The target was the flagellar basal body rod protein FlgB from Eubacteriales, and the starting design was a helical minibinder of 73 residues.

Target sequence: MFFDSKTLNALEAGVSATWQQQQLHLQNMANVSTPGYKAKSMVFEEVLAGTKPTGTYKAEIVERTDTQVRADGNNVDSDVESMELYKAYVQYSMLMDKVSGEFKNYQTVLNSSIK

Starting binder sequence: SDEREANILVKLFVTAFQIGVLAKSDKLKKKLVKNLKDILNSVDPEFRKLLEEKLEEAFKENPEAKKVYEENQ

Predicted complex (target, then binder):
């Protein structure tokens, strides 16, 4: 095993949240012409025990309030939704860099111990 | 367990590839494929085989992610 249980739990929760967030942005784009539709996004927060991280994450779906509301009440902005998907992908890519780095570090230690 | 760890890793990368398709970023797709290949080359042969089996299973269910992996070798 390359990760402790806390890290694996965080990774698993992060994957699940990212998948749900992807589905929300697709749904927003599908409703770009739906009168009254309000775009939704996911915020992802680690659950704290007091101020201490628990390795457990909570995801909430919130209504977007920072885009222009059109005359029909719809606030979906496809450029914003595409940028949010890109931002999520960059953040996820940074997570993948950390994950890859942990495997490289582990492999170096293992090879030294074997020799 | 190694199987749980392999399942989580495969899910991480398949999800990342799907997001890369939606973000329409060839640069990020290439970076993520490289990260996966680095992991495959860094682990012992038995774990690599397990990862590759899980990847094949996941790619059957997600042909767009498979396409990202194959096109960015």
């Amino acid at each position: 095993m390359f990760f402790d249980s806390k890290t694996l739990n965080a990774l698993e929760a992060g994957v699940s949240a990212t998948w749900q967030q992807q589905q929300l942005h697709l749904q927003n784009m599908a409703n770009v012409s739906t009168p009254g539709y309000k775009a939704k996004s996911m915020v992802f927060e680690e659950v704290l025990a007091g101020t201490k991280p628990t390795g457990t994450y909570k995801a909430e779906i919130v209504e977007r309030t920072d885009t222009q509301v059109r005359a029909d009440g719809n606030n979906v902005d496809s450029d914003v939704e595409s940028m949010e998907l890109y931002k999520a992908y960059v953040q996820y890519s940074m997570l993948m860099d950390k994950v890859s780095g942990e495997f490289k570090n582990y492999q170096t230690v293992l090879n030294s111990s074997i020799k | 367990s190694d199987e749980r760890e392999a399942n989580i890793l495969v899910k991480l990368f398949v999800t990342a590839f799907q997001i890369g398709v939606l973000a329409k970023s060839d640069k990020l797709k290439k970076k993520l494929v490289k990260n996966l290949k680095d992991i495959l080359n860094s682990v012992d042969p038995e774990f690599r085989k397990l990862l590759e089996e899980k990847l094949e299973e996941a790619f059957k269910e997600n042909p767009e992610a498979k396409k990202v992996y194959e096109e960015n070798q």

The binder laid its first helix across two helical stretches of the target, one running from Leu8 to Leu26 and the other from Leu85 to Phe103. Its second helix also leaned on the latter stretch, while its Glu5, Val43 and Phe47 met the target's N-terminal loop. All structures and effects on binding described here came from computation rather than measurement and are, presumably, reasonable estimates.

Relative to the starting design, the first incumbent, E5N/I8M weakened the predicted association. The binder's Glu5 had hydrogen-bonded to the backbone of target Phe2 and Phe3, and its Ile8 had rested on target Leu8, Leu11 and Glu12. The shorter, neutral asparagine may have served that backbone poorly, but the mutant could not be placed reliably and was dropped.

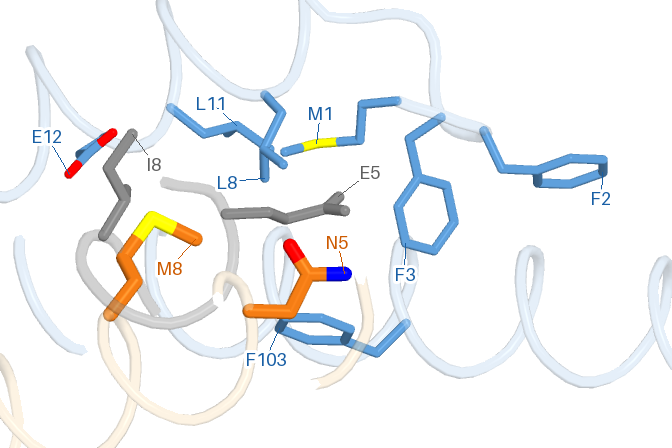
E5N/I8M near target Met1, Phe2, Phe3, Leu8, Leu11 and Glu12, with old side chains gray, new ones orange and target residues blue. Each close-up shows one of several predicted models, with close polar atoms joined by dashes; only those that persist from model to model count as bonds in the text.

With S1D/R4K/K11T, the complex was expected to form less readily. The binder's Arg4 had made a hydrogen bond to target Asn9 and a salt bridge to target Glu12, while its Lys11 lay against target Val15 and its Ser1 grazed target Met1. Lysine keeps arginine's charge but offers fewer hydrogen-bonding options, a possible cost that the uncertain pose left unconfirmed. The incumbent stayed.

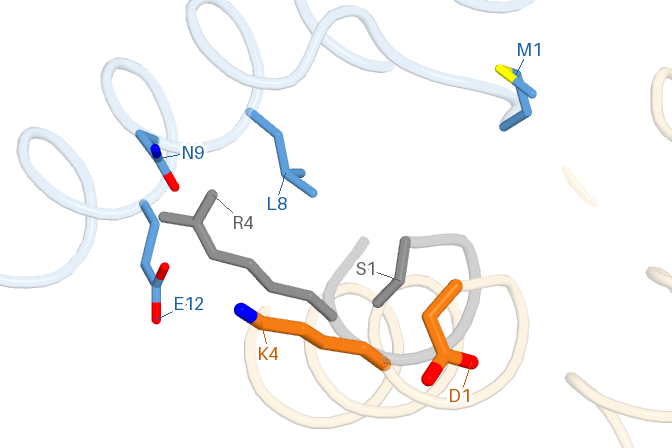
R4K and S1D near target Met1, Leu8, Asn9 and Glu12.

In this binder, L22Q/N41D boosted predicted binding. The binder's Leu22 had packed against target Gln22, Leu26 and Leu85, whereas the glutamine only brushed that region; position 41 made no stable contact either way. The pose shifted, letting binder Lys11 hydrogen-bond to target Ser16 and binder Ile19 reach target Trp19, at the expense of some packing elsewhere. The benefit may have come from this resettling. The mutant became the incumbent.

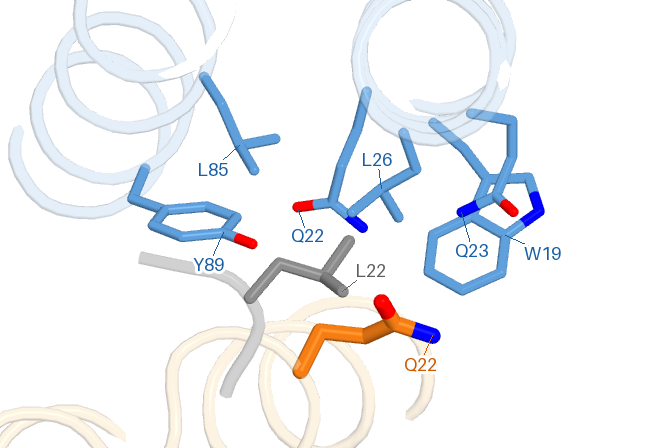
L22Q near target Trp19, Gln22, Gln23, Leu26, Leu85 and Tyr89.

The verdict on T15I/F17L/L36V was that modelled binding improved greatly. Of these binder positions, only 15 engaged the target. Threonine there had touched target Val15, Trp19 and Tyr92; isoleucine packed on Thr18 and the same two rings, and its backbone hydrogen-bonded to target Gln22. Replacing a hydroxyl with hydrocarbon plausibly suited this aromatic setting, though the other mutations could have helped within the binder's fold. Binder Leu12 also regained target Tyr92, while the bond to target Ser16 disappeared. All three mutations were carried forward.

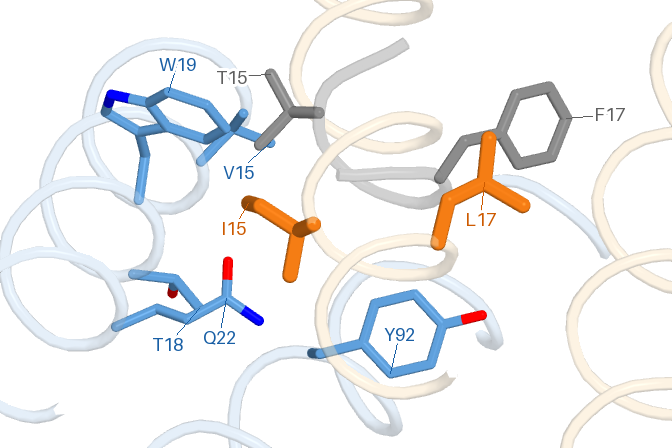
T15I and F17L, with target Val15, Thr18, Trp19, Gln22 and Tyr92.

When D2S/N35D was applied, contact with the target was predicted to strengthen. Binder position 2 only skimmed target Met1, before and after. In the second helix, binder Asn35 had lain against target Met96; aspartate kept that contact and added packing and a hydrogen bond with target Tyr92. A carboxylate is a good partner for a tyrosine hydroxyl, making this the likelier source of the gain. The mutant took over as incumbent.

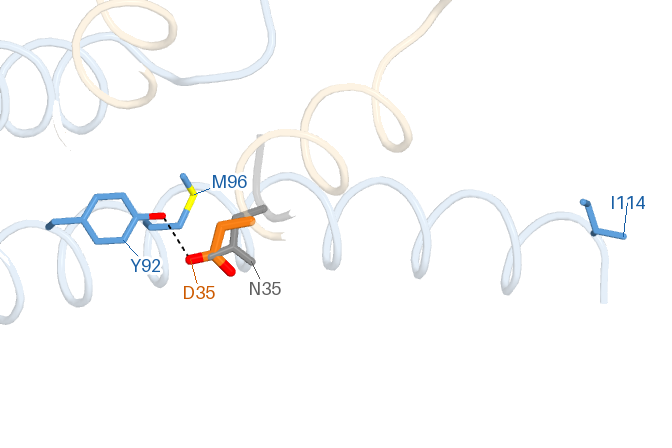
N35D near target Tyr92 and Met96.

Relative to the incumbent, I19E/K31R greatly weakened the predicted association. The binder's Ile19 had nestled among target Leu85, Tyr89 and Tyr92, while its Lys31 hardly reached target Tyr89. No dependable pose emerged, but putting a charge into that hydrophobic cluster was probably costly.

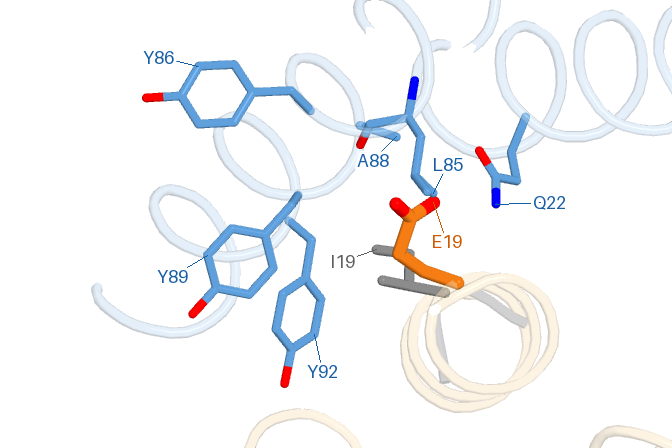
I19E laid onto the earlier design's pose, near target Leu85, Ala88, Tyr89 and Tyr92.

After E5G/K11F/A16Q, the complex was expected to form far less readily. Glycine removed the side chain that had held the target's N-terminal backbone. Binder Lys11 had lain along target Val15 and Trp19, and binder Ala16 against target Tyr92, where bulkier replacements might have been crowded. Without a trustworthy pose, these explanations could not be separated.

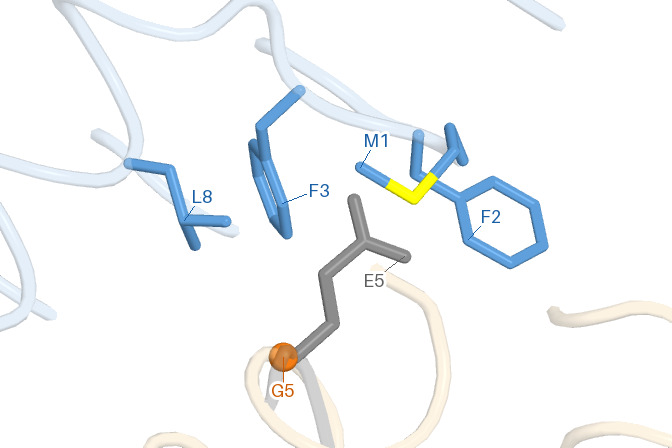
E5G laid onto the earlier design's pose, near target Met1, Phe2, Phe3 and Leu8.

In the incumbent, I8L/F13T left predicted binding essentially unaltered. Leucine at binder position 8 kept target Leu11, Glu12 and Val15 but let go of target Leu8. Threonine gave up the contact binder Phe13 had made with target Met96, and binder Leu12 traded target Val15 for Val99. Those lost contacts were apparently dispensable, but with no clear gain the incumbent was retained.

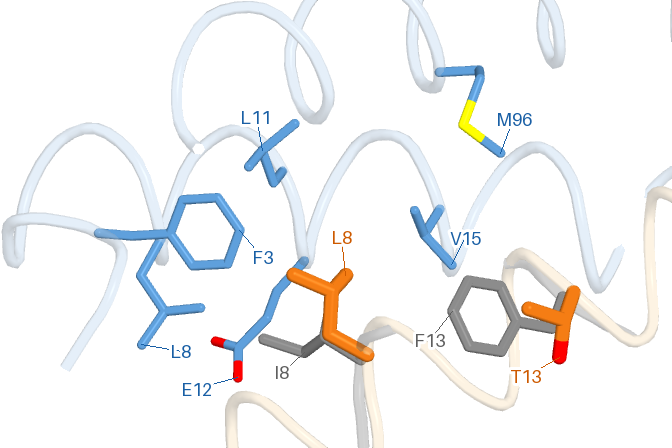
I8L/F13T near target Leu8, Leu11, Glu12, Val15 and Met96.

For Q18M/N62Y, modelled binding deteriorated sharply. The binder's Gln18 had lightly touched target Gln22 and Leu26, and its Asn62 had no regular partner. The mutant sat in a different pose, with its Met18 grazing target Val15 and its Tyr62 hydrogen-bonding to target Glu12. The new bond evidently did not make up for leaving the established arrangement.

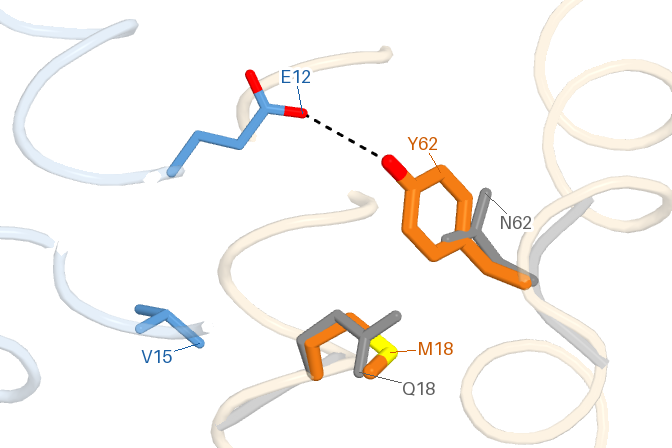
Q18M/N62Y with the old binder laid onto the new pose, near target Glu12 and Val15.

With E5R/I8T applied, contact with the target was predicted to weaken. Arginine at binder position 5 found no lasting partner, as might be expected of a hydrogen-bond donor replacing an acceptor. The smaller, more polar threonine kept only target Leu8, losing Leu11, Glu12 and Val15. Binder Lys11, Leu12 and Phe13 also shed packing, suggesting that the first helix had loosened.

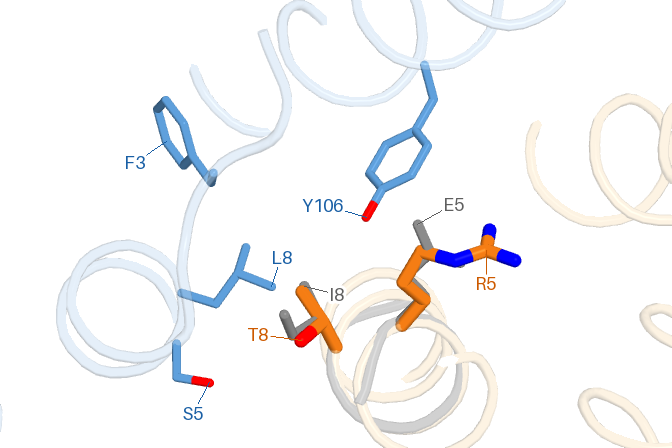
I8T/E5R with the old binder laid onto the new pose, near target Phe3, Ser5, Leu8 and Tyr106.

Compared with the incumbent, K11R/D35E/D44E weakened the computed association considerably. Each mutation preserved charge while enlarging the side chain, yet none of the new residues held the target in the shifted pose. Binder position 11 lost target Val15 and Trp19, position 35 lost target Tyr92 and Met96, and position 44 lost a faint touch on target Phe2. The hydrogen bond that binder Gln22 had by then formed with target His25 also vanished. Geometry seemingly mattered as well as charge.

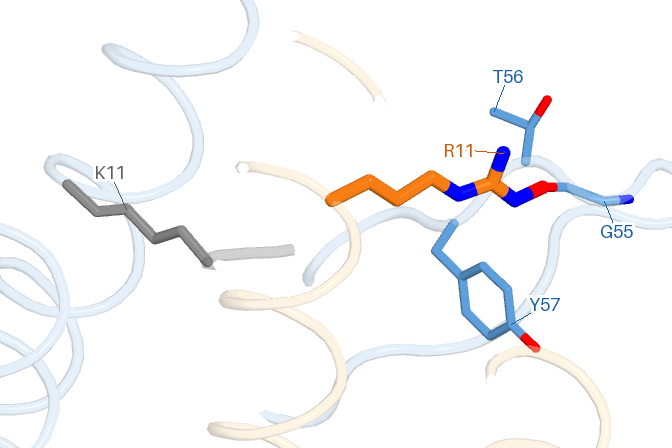
K11R with the old binder laid onto the new pose, near target Gly55, Thr56 and Tyr57.

Carrying E5D/Q22L/V43E, the binder was expected to form its complex far less readily. Aspartate, one carbon shorter than glutamate, lost the hydrogen bonds to the target's N-terminal backbone. Restoring leucine at binder position 22 kept target Leu26 but forfeited target His25 and Leu85. Binder Val43 had packed against target Phe2 and Phe103, and its charged replacement engaged neither. Any of these losses could have contributed.

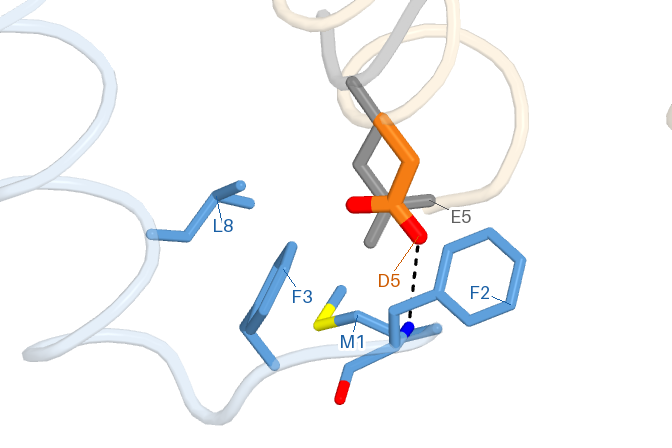
E5D near target Met1, Phe2, Phe3 and Leu8.

In this binder, I8V/A16G did not appreciably alter predicted binding. Valine still covered target Leu11, Glu12 and Val15, although it missed target Leu8. Glycine kept only a trace of the alanine's contact with target Tyr92, and binder Asp35 lost packing on target Tyr92 and Met96. Modest trimming seemed tolerable here, but the incumbent remained.

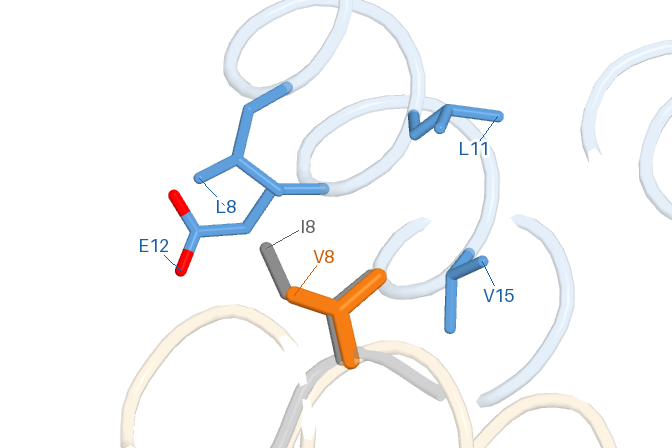
I8V near target Leu8, Leu11, Glu12 and Val15.

The upshot of E5A/D35F was that modelled binding deteriorated severely. Neither new side chain could hydrogen-bond as the old ones had, to the target's N-terminal backbone and Tyr92 respectively. Losing both polar anchors was a plausible cause, although the mutant's placement was too uncertain to show it.

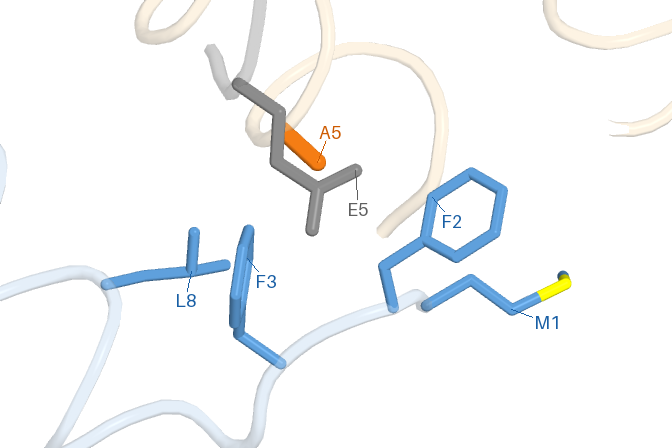
E5A near target Met1, Phe2, Phe3 and Leu8.

When R4H/E5M/I19L was applied, contact was predicted to weaken greatly, and no credible pose was found. Histidine is shorter than arginine and mostly neutral, so it was unlikely to sustain the salt bridge to target Glu12. Methionine lacked glutamate's carboxylate, and leucine presented a different shape to target Leu85, Tyr89 and Tyr92. Their individual effects remained unknown.

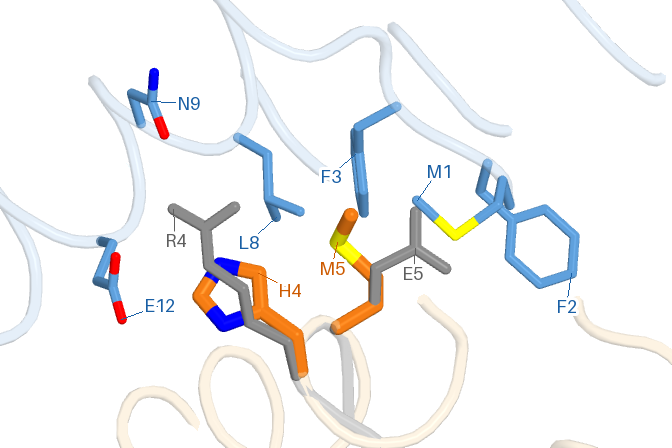
E5M and R4H laid onto the earlier design's pose, near target Phe2, Phe3, Leu8, Asn9 and Glu12.

Relative to the incumbent, E5D/Q18M markedly weakened the predicted association. The binder adopted a different pose in which neither new residue held the target, and the bonds to the target's N-terminal backbone were gone. Both mutations had appeared in earlier mutants that fared badly, so neither could be blamed alone.

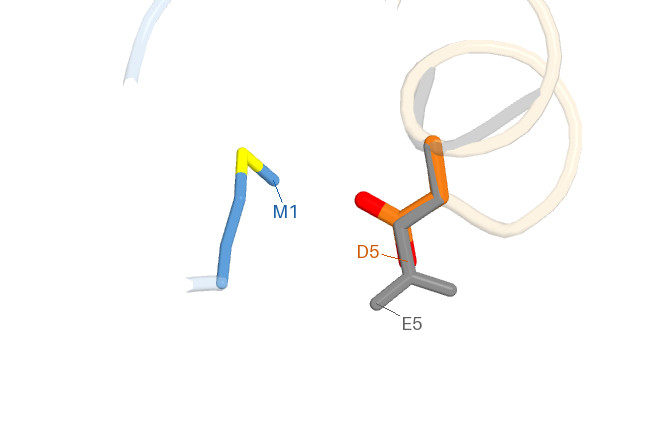
E5D with the old binder laid onto the new pose, near target Met1.

The best design was therefore the incumbent carrying D2S/T15I/F17L/L22Q/N35D/L36V/N41D. Its interface was modelled with confidence, and it was predicted to bind far better than the starting design.

Final binder sequence: SSEREANILVKLFVIALQIGVQAKSDKLKKKLVKDVKDILDSVDPEFRKLLEEKLEEAFKENPEAKKVYEENQ

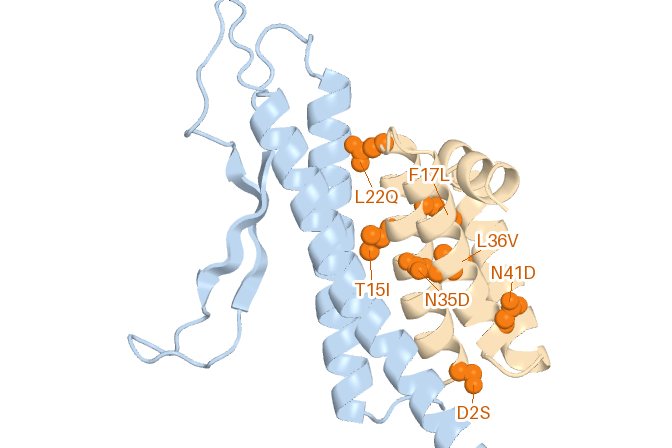
The final complex, with the target pale blue, the binder pale orange and the side chains that differ from the start as orange spheres.

The predictions favored a hydrophobic first-helix face, with binder Leu12, Ile15 and Ile19 gathered around target Tyr92 and reaching target Met96, Trp19 and Tyr89. Binder Leu9, Ile39 and Val43 extended this surface to target Phe103. Binder position 8 accepted isoleucine, leucine or valine, while positions 13 and 16 tolerated smaller residues in the combinations tried.

Around that core, the models favored polar side chains of particular reach: binder Arg4 for target Asn9 and Glu12, Glu5 for the backbone of target Phe2 and Phe3, Gln22 for target His25, and Asp35 for target Tyr92. Every mutant that replaced binder Glu5 fared worse, though always alongside other mutations. With the same caveat, the predictions argued against charges at binder positions 19 and 43, methionine at 18, and assuming that a replacement of like charge would preserve a contact.